An exposed patch of β-strands and loops, rich in charged and polar side chains, poses a difficult chemical problem: a binder must displace water from groups that are already well solvated. The site considered here, on a SnoaL-like polyketide cyclase from Thiodiazotropha, was such a surface. All structures and binding outcomes below were computed, not measured.

Target sequence: MQTPSEIVREWFDRVWNNGEAEFIDVGLAECCELTGLTPQPIQSPSDFHQFHQMMNNLFEDIHVEIDHIMESGESCSGVVTVTGTHRQSGRAIQFQSSFFGRIEEGKICHAINLTDYLSVLVQIGALPADAVEKGLAGESAL

Starting minibinder, 81 residues: SEEERESARRFADWVREDREEIKARIASGSPQDLIYIRMLRRKAIKILAKFADDEEMAEARAKLIALLELLDEAEEEHHHH

Here is the predicted structure of the unmutated complex.
């Protein structure tokens, strides 16, 4: 029987590092709730397949490294570093995401993600480097 | 495919343009910068292998070879104590 951290490590490795999209159906509960990856929550393996395809259409060579991971009970949380190349611009990207996930019956059923998409947008040239500073000051960031 | 060649050319152009920032990341040596540098090396090697005999990719290959030389110099400095 896998621990929560073993399940999460296998999830990142198979789904993202090895591109095994079929593992999505194994690793996620049929009724799940994953927030912080898309504007609306991901609530099924089908929803995750769409997100996974979108990310691979935008970025080449997606790779996930676990920076920190810890578990307690049925929960597993941590920080990952994601690297890849933006296909349209050729620019290399690197960003972090944090997650708090819950495992039930060997499957991920719930997760809260805080993903640094602002950093990605700056790195690919879609936003200026000072976008956050300007926005917090009440100015247009564009 | 032509899409793969264009993607590889864009990457090669970008790493050439970003050379000073790459040097700064090497000098930093932070865990995040090492992850980034490792990704650049792996991608460069993959592209060079895939297009080794493609004459249309000669310019891209030259840029990626220069990147690898830069990265190799940094590795030697860390191992030579």
């Amino acid at each position: 029987m896998q621990t929560p951290s073993e399940i999460v490590r296998e999830w990142f490795d198979r789904v993202w590092n090895n591109g095994e999209a079929e593992f999505i159906d194994v690793g996620l509960a049929e009724c799940c709730e994953l927030t912080g990856l898309t504007p609306q929550p991901i609530q099924s393996p089908s929803d995750f397949h769409q997100f996974h395809q979108m990310m691979n259409n935008l970025f080449e060579d997606i790779h996930v490294e676990i920076d920190h991971i810890m578990e307690s009970g049925e929960s597993c949380s941590g920080v990952v570093t994601v690297t890849g190349t933006h296909r349209q611009s050729g620019r290399a990207i690197q960003f972090q995401s944090s997650f708090f996930g819950r495992i039930e019956e060997g499957k991920i059923c719930h997760a809260i993600n805080l993903t640094d998409y602002l950093s990605v947008l700056v790195q690919i040239g879609a936003l200026p480097a000072d976008a956050v500073e300007k926005g917090l000051a009440g100015e247009s960031a564009l | 495919s032509e899409e793969e060649r264009e993607s590889a050319r864009r990457f090669a152009d970008w790493v050439r343009e970003d050379r000073e920032e790459i040097k700064a990341r090497i000098a930093s040596g932070s865990p995040q910068d090492l992850i980034y540098i490792r990704m650049l090396r792996r991608k460069a090697i993959k592209i060079l292998a895939k297009f080794a005999d493609d004459e249309e990719m000669a310019e891209a290959r030259a840029k990626l070879i220069a990147l690898l030389e830069l990265l190799d110099e940094a590795e030697e400095e860390h191992h030579h104590h």

Binder helix 1 lay against target Glu60 and the stretch from Arg87 to Arg91, while helix 2 crossed the target's strands and reached its acidic loop residues Glu60 and Asp61. Each step introduced mutations into the running best, initially the starting binder, and they were carried forward only where stated.

## Step 1: Ser7Val + Lys43Asn

Binder Ser7 in helix 1 had hydrogen-bonded to target Glu60, and Lys43 in helix 2 had formed salt bridges with target Glu60 and Asp61 while resting on Thr85. The variant appeared, in the prediction, to bind less strongly than the running best. Val7 lay against target Arg87, and Asn43 hydrogen-bonded to Thr85. Disengagement from the acidic loop probably outweighed these replacements.

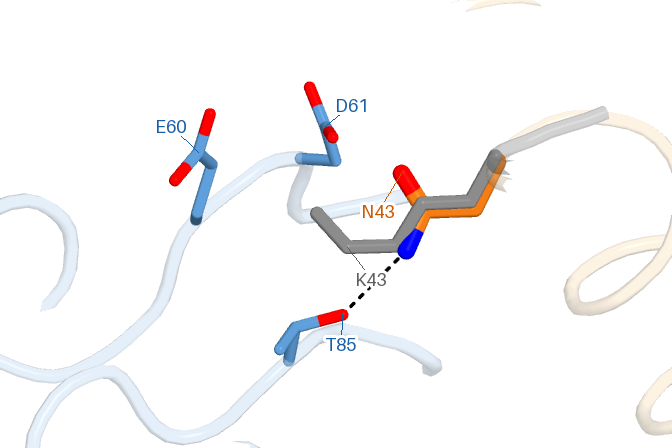
Lys43Asn beside target Glu60, Asp61 and Thr85, with the old side chain gray, the new one orange and target residues blue. Each close-up shows one of several predicted models, with close polar atoms joined by dashes; the text goes by what most predictions agree on, which may be fewer bonds.

## Step 2: Met39Gly + Ala62Glu

Binder Met39 in helix 2 had packed against target Thr83 and Ala92; Ala62 in helix 3 had no persistent contact. Following these mutations, the binder was predicted to bind about as strongly as before. Neither new residue engaged the target, but binder Arg42 settled against target His63, perhaps offsetting the lost methionine packing.

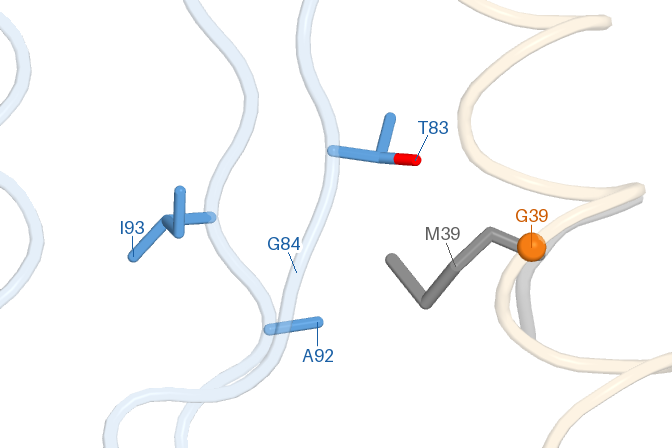
Met39Gly with target Thr83, Gly84, Ala92 and Ile93.

## Step 3: Trp14His + Gln32Leu

Binder Trp14 in helix 1 had covered target Gly90 and Arg91, and Gln32 in helix 2 had hydrogen-bonded to target Thr81 and leaned on Gln96. The computed verdict was far worse binding. The binder could not be placed reliably. Either a smaller ring or the loss of the hydrogen-bonding amide could have been responsible.

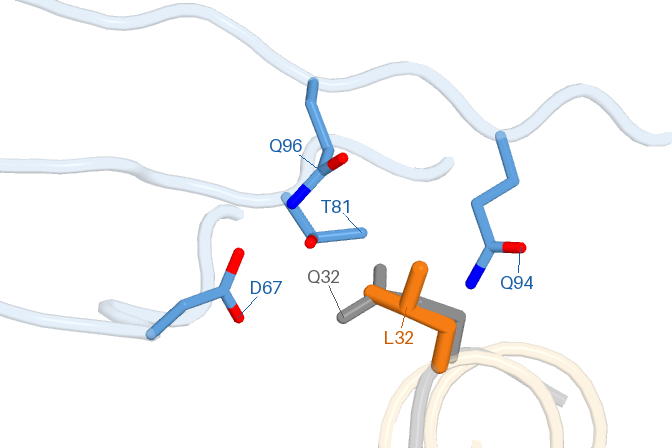
Gln32Leu with target Asp67, Thr81, Gln94 and Gln96.

## Step 4: Gln32Leu + Ala62Glu

Binder Gln32, the partner of target Thr81 and Gln96, was now replaced together with the noncontacting Ala62. With this pair present, the binder's hold was expected to loosen greatly. Again no dependable binding geometry emerged. Since Ala62Glu had been tolerated in step 2, suspicion fell on leucine, whose side chain cannot hydrogen-bond, although it was not tested alone.

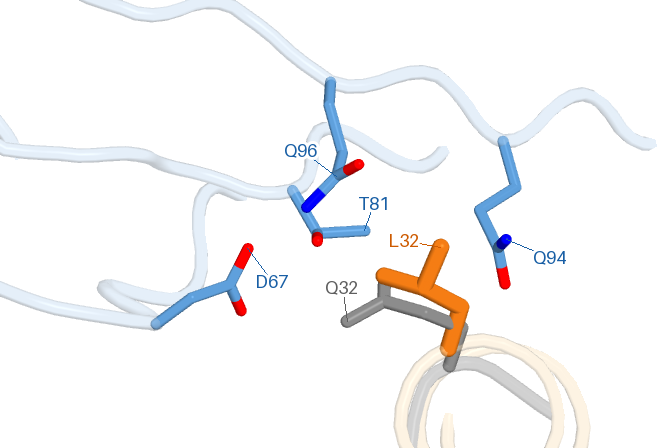
Gln32Leu near target Asp67, Thr81, Gln94 and Gln96.

## Step 5: Lys43Leu

Binder Lys43 had paired with target Glu60 and Asp61 and touched Thr85. The main finding for Lys43Leu was that it greatly weakened the predicted interaction. The binder's placement became uncertain. A purely hydrocarbon side chain would plausibly shield the target's carboxylates from water while offering them no polar partner.

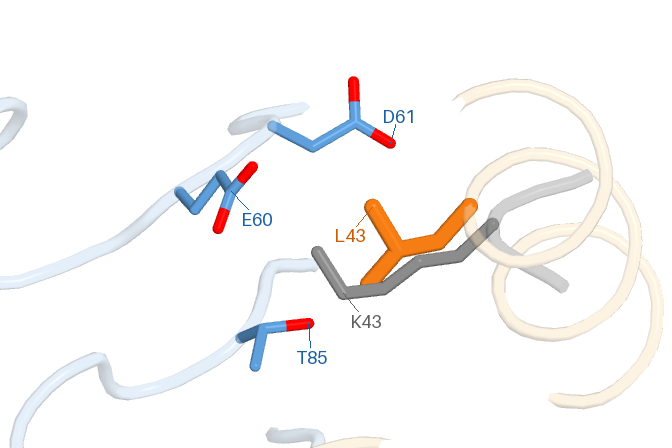
Lys43Leu with target Glu60, Asp61 and Thr85.

## Step 6: Ile45Val

Binder Ile45 belonged to helix 2 but made no lasting contact with the target. For this binder, Ile45Val was predicted to be roughly binding-neutral. Val45 also stayed out of the interface, which probably explained why losing one carbon mattered little.

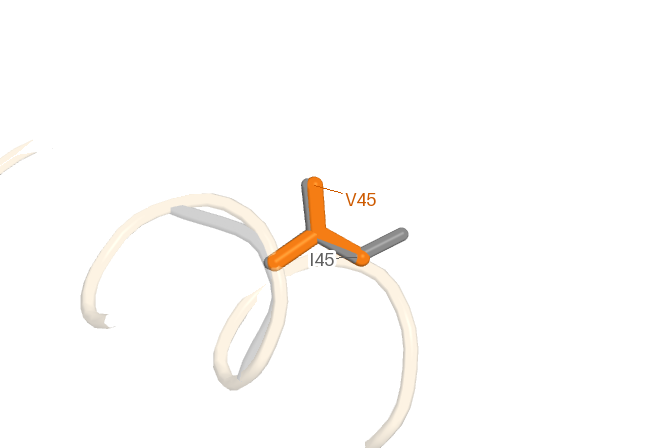
Ile45Val, with no target residue near enough to be drawn.

## Step 7: Tyr36Val

Binder Tyr36 in helix 2 had lain across target Ala92 and Gln94, its backbone hydrogen-bonding to the latter. The modelled variant seemed to bind less strongly than the running best. Val36 kept only the packing against Gln94, suggesting that a short, branched side chain could not span the strand as the ring had.

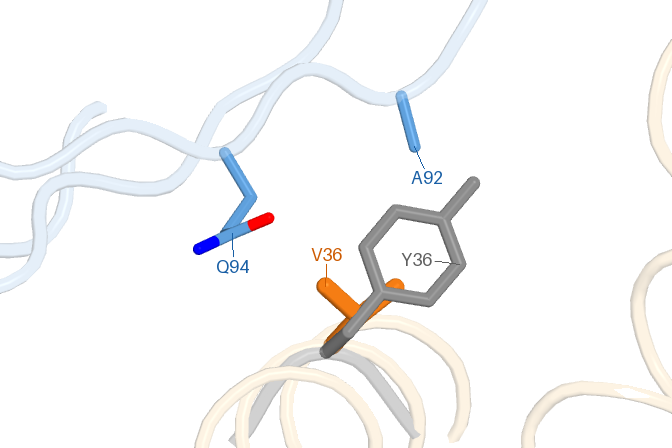
Tyr36Val with target Ala92 and Gln94.

## Step 8: Gln32Asp + Leu40Val

In binder helix 2, Gln32 had engaged target Thr81 and Gln96, whereas Leu40 had only grazed target Ala92. After both mutations, predicted binding was much weaker. No trustworthy arrangement of the complex remained. Aspartate may have been too short to reach target Thr81, or been repelled by nearby Asp67, but a contribution from Val40 could not be excluded.

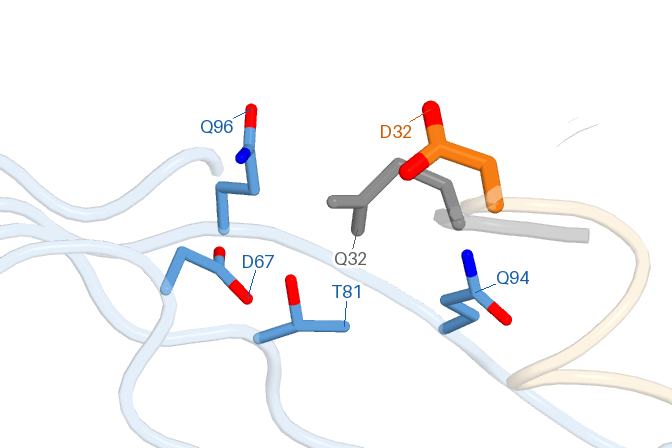
Gln32Asp with target Asp67, Thr81, Gln94 and Gln96.

## Step 9: Phe11Thr

Binder Phe11 in helix 1 had made only glancing contact with target Thr85 and Gly90. The prediction for Phe11Thr was far worse binding. The binder had no well-defined position, a result that such light contacts did not explain. The ring may have supported the binder's own helical packing.

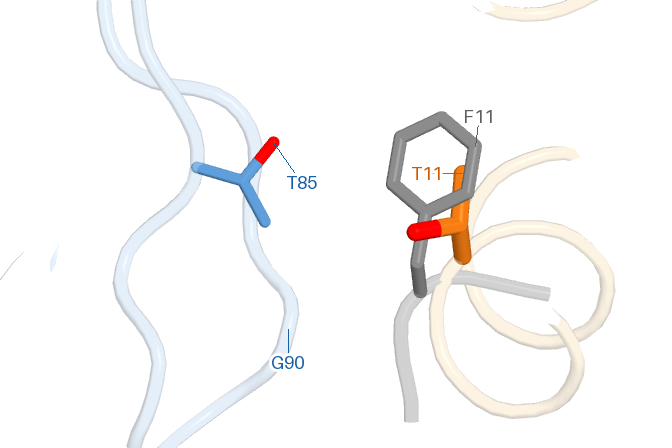
Phe11Thr with target Thr85 and Gly90.

## Step 10: Trp14Tyr + Met39Leu

Binder Trp14 had rested on target Gly90 and Arg91, and Met39 on target Thr83 and Ala92. With both mutations in place, the computed hold loosened sharply. New contacts could not be assigned with confidence. The tyrosine hydroxyl or the branched leucine might have fitted poorly against the strands, but their effects were not separated.

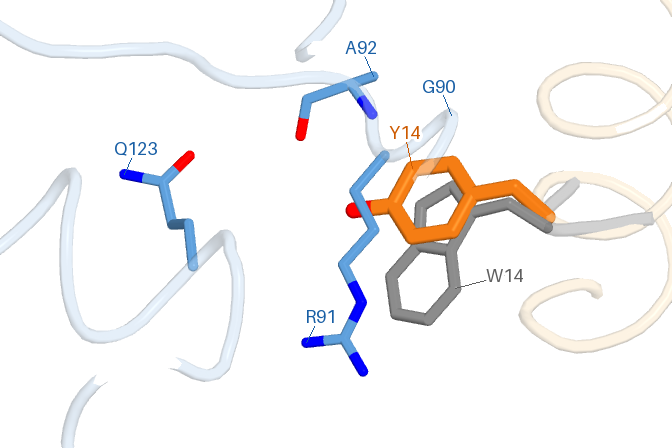
Trp14Tyr, superimposed on the earlier design's pose, with target Gly90, Arg91, Ala92 and Gln123.

## Step 11: Trp14Phe

Binder Trp14, which had covered target Gly90 and Arg91, was mutated alone. The key result was that Trp14Phe strengthened the predicted interaction, and the variant became the running best. Phe14 retained both contacts and added target Ala92. A compact, wholly nonpolar ring probably sat better than the bulkier indole on the flat surface around the glycine.

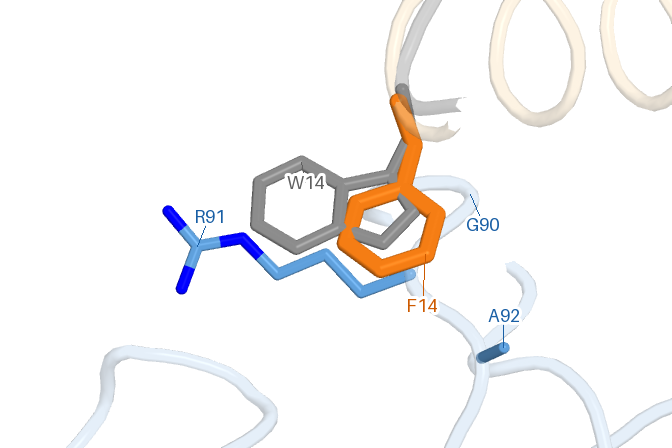
Trp14Phe with target Gly90, Arg91 and Ala92.

## Step 12: Arg10Tyr + Phe14Trp

Binder Arg10 in helix 1 had hydrogen-bonded to the backbone of target Arg87 and touched Ser89, while Phe14 had covered target Gly90 through Ala92. For this binder, the pair was predicted to hinder binding severely. Tyr10 merely skimmed target Arg87 through Gly90, and Trp14 lost Ala92. Removing the arginine's backbone anchor likely compounded the reversal of step 11.

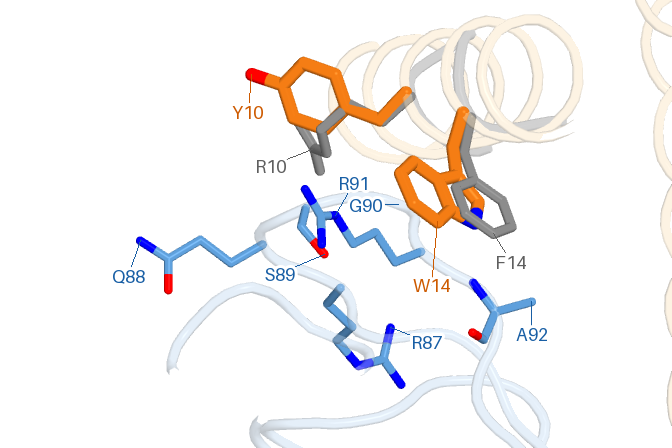
Arg10Tyr + Phe14Trp with target Arg87 through Ala92.

## Step 13: Glu6Gln + Met39Ala

Binder Glu6 in helix 1 had no stable target partner, and Met39 had contacted target Thr83 and Ala92. The modelled variant appeared to bind more strongly than the running best and replaced it. Gln6 remained uninvolved, and Ala39 kept the Thr83 contact. Binder Tyr36 gained hydrogen bonds to the backbone of target Ala92 and, through its own backbone, to Gln94, while binder Arg42 met target His63. A smaller residue 39 may have let its neighbors settle closer, although the charge change at position 6 could also have contributed.

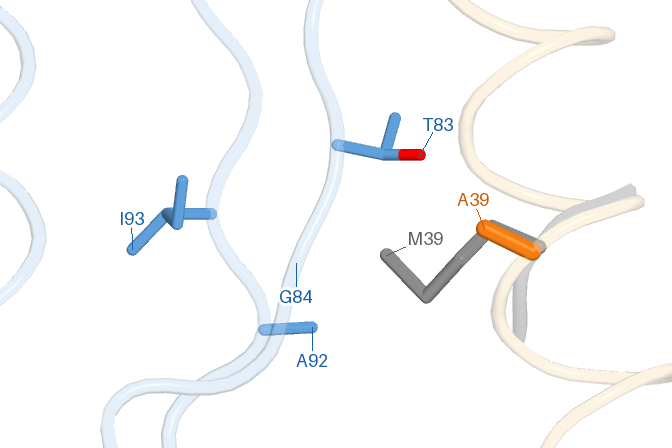
Met39Ala with target Thr83, Gly84, Ala92 and Ile93.

## Step 14: Tyr36Met + Lys46Asp

Besides making those hydrogen bonds, binder Tyr36 had packed along target Ala92, Ile93 and Gln94; Lys46 in helix 2 had formed a salt bridge with target Asp61. Following the mutations, the binder was predicted to bind more weakly. Met36 preserved the packing without the hydrogen bonds, Asp46 made no lasting contact, and binder Arg42 left target His63. Both the missing polar bonds and an acid placed near the acidic loop were plausible causes.

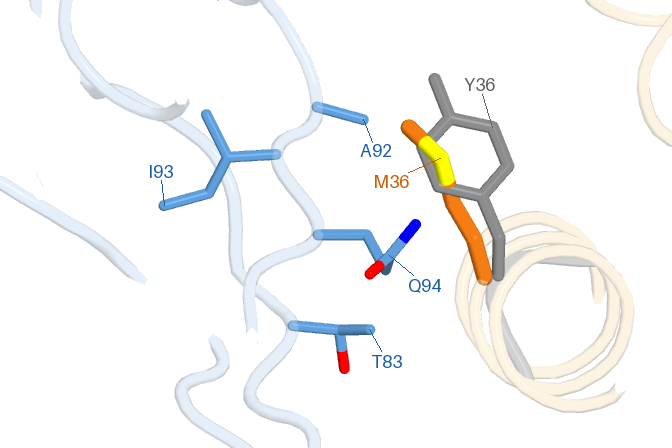
Tyr36Met with target Thr83, Ala92, Ile93 and Gln94.

## Step 15: Phe11Tyr + Tyr36Leu

Binder Phe11 had brushed target Thr85, Gly90 and Ala92, and Tyr36 had packed and hydrogen-bonded along target Ala92 through Gln94. With these mutations present, the hold was expected to loosen. Tyr11 remained peripheral, and Leu36 touched only Gln94. Binder Asp18 and Glu21 gained salt bridges to target Arg91, although binder Arg25 brought a like charge close to it. The new pairs apparently failed to compensate for reduced strand coverage or the added hydroxyl at position 11.

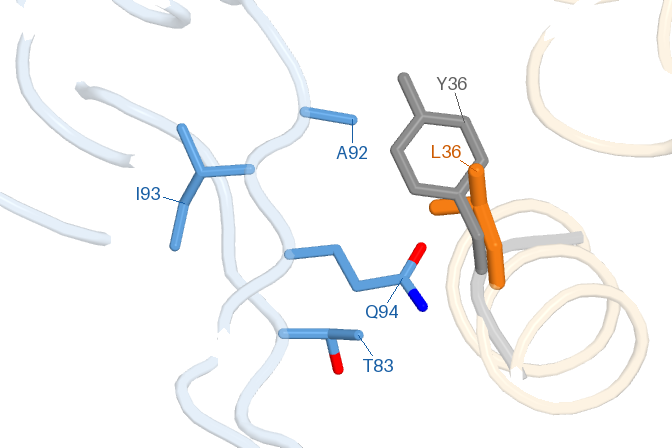
Tyr36Leu with target Thr83, Ala92, Ile93 and Gln94.

## Step 16: Arg10Ser + Arg42Tyr

Binder Arg10 had bonded to the backbone of target Arg87 and leaned on Ser89, and Arg42 in helix 2 had rested on target His63. The computed call was worse binding. Ser10 scarcely reached target Ser89 and Gly90, and Tyr42 found no steady partner. Binder Tyr36 lost its hydrogen bonds, although binder Arg25 gained one to target Gln94. The reach of one or both arginines had probably helped seat the helices.

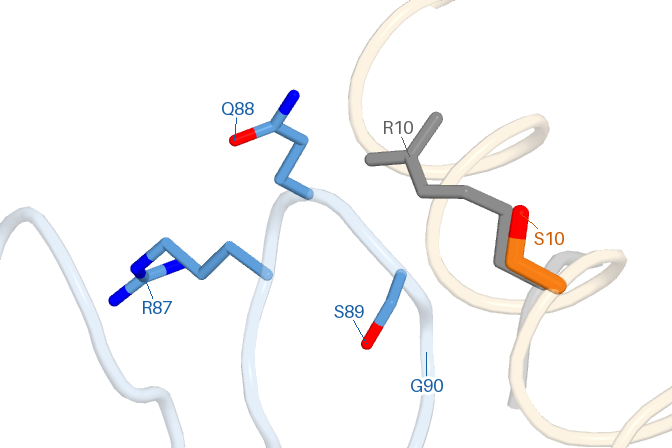
Arg10Ser with target Arg87, Gln88, Ser89 and Gly90.

## Step 17: Lys43Thr

Binder Lys43 had retained its salt bridges to target Glu60 and Asp61 and its contact with Thr85. The point to note was that Lys43Thr left the predicted interaction about unchanged. Thr43 hydrogen-bonded to Asp61 through both side chain and backbone. Binder Ser7 exchanged its bond to target Glu60 for packing against Arg87, and binder Tyr36 lost its hydrogen bonds. Neutral hydrogen bonding could apparently stand in for the salt bridges.

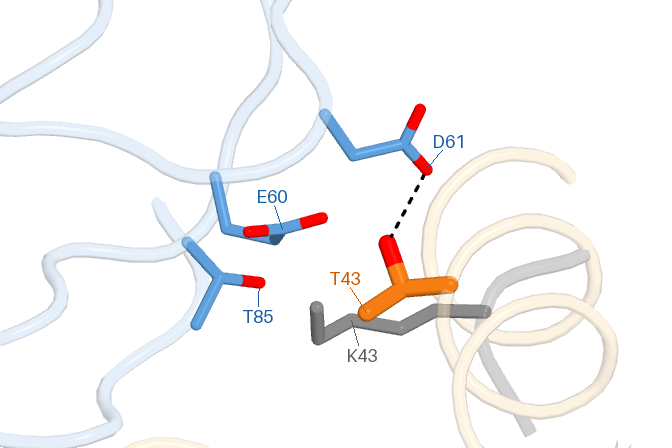
Lys43Thr with target Glu60, Asp61 and Thr85.

## Step 18: Lys43Tyr + Ala74Gly

Binder Lys43, still the partner of target Glu60, Asp61 and Thr85, was mutated with Ala74, a noncontacting residue in helix 3. For this binder, the pair helped predicted binding, and both mutations were kept. Tyr43 packed against the lysine's former partners, while Gly74 stayed uninvolved. Binder Arg42 gained a salt bridge to target Asp61 and a hydrogen bond to Thr83, and binder Gln32 bonded to target Gln94; binder Ser7 and Tyr36 lost their hydrogen bonds. The ring may have supplied broad packing as Arg42 took over charge pairing, though Lys43Tyr was not tested alone.

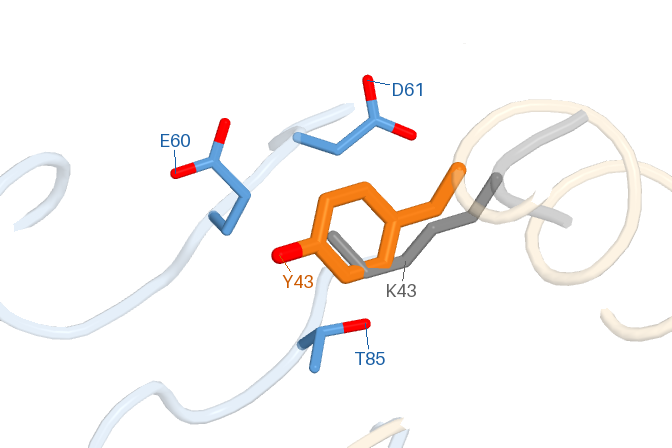
Lys43Tyr with target Glu60, Asp61 and Thr85.

## The resulting design

The overall best carried Glu6Gln + Trp14Phe + Met39Ala + Lys43Tyr + Ala74Gly. It was predicted to bind far better than the starting design, with a confidently modelled interface.

Final sequence: SEEERQSARRFADFVREDREEIKARIASGSPQDLIYIRALRRYAIKILAKFADDEEMAEARAKLIALLELLDEGEEEHHHH

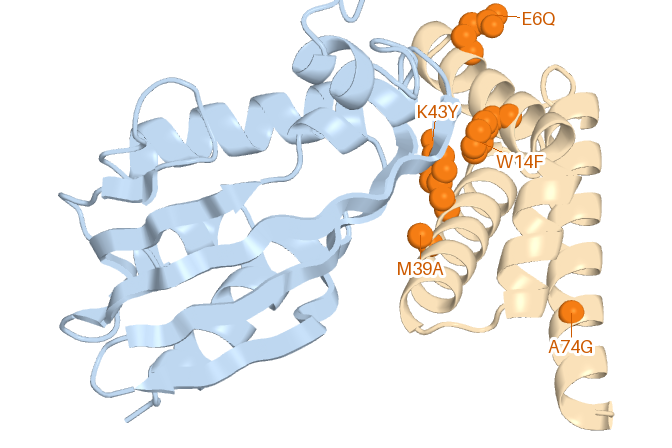
The final complex, with the target pale blue, the binder pale orange and side chains that differ from the start shown as orange spheres.

## What the target favored

On binder helix 1, the predictions favored Arg10 reaching the backbone of target Arg87 and Gln88, Phe11 against target Thr85, and Phe14 over target Gly90 through Ala92. On helix 2, they favored a neutral amide at position 32 for target Thr81 and Gln94, tyrosine at 36 across target Ala92 and Gln94, and probably a small residue at 39 over target Thr83. Binder Ile35 packed against target Glu65 and Thr81, and binder Arg38 paired with Glu65, but neither was varied.

The target's acidic loop was best met by positive charges at binder positions 42 and 46, with tyrosine at 43. That position seemed to need a polar group but not necessarily a charge: lysine and threonine also served, although asparagine fared worse in combination with Ser7Val.

The predictions argued most directly against leucine at binder position 43, threonine at 11 and valine at 36. Every variant that replaced binder Arg10 or Gln32 also lost ground, as did the one with an acid at 46, although each carried a second mutation.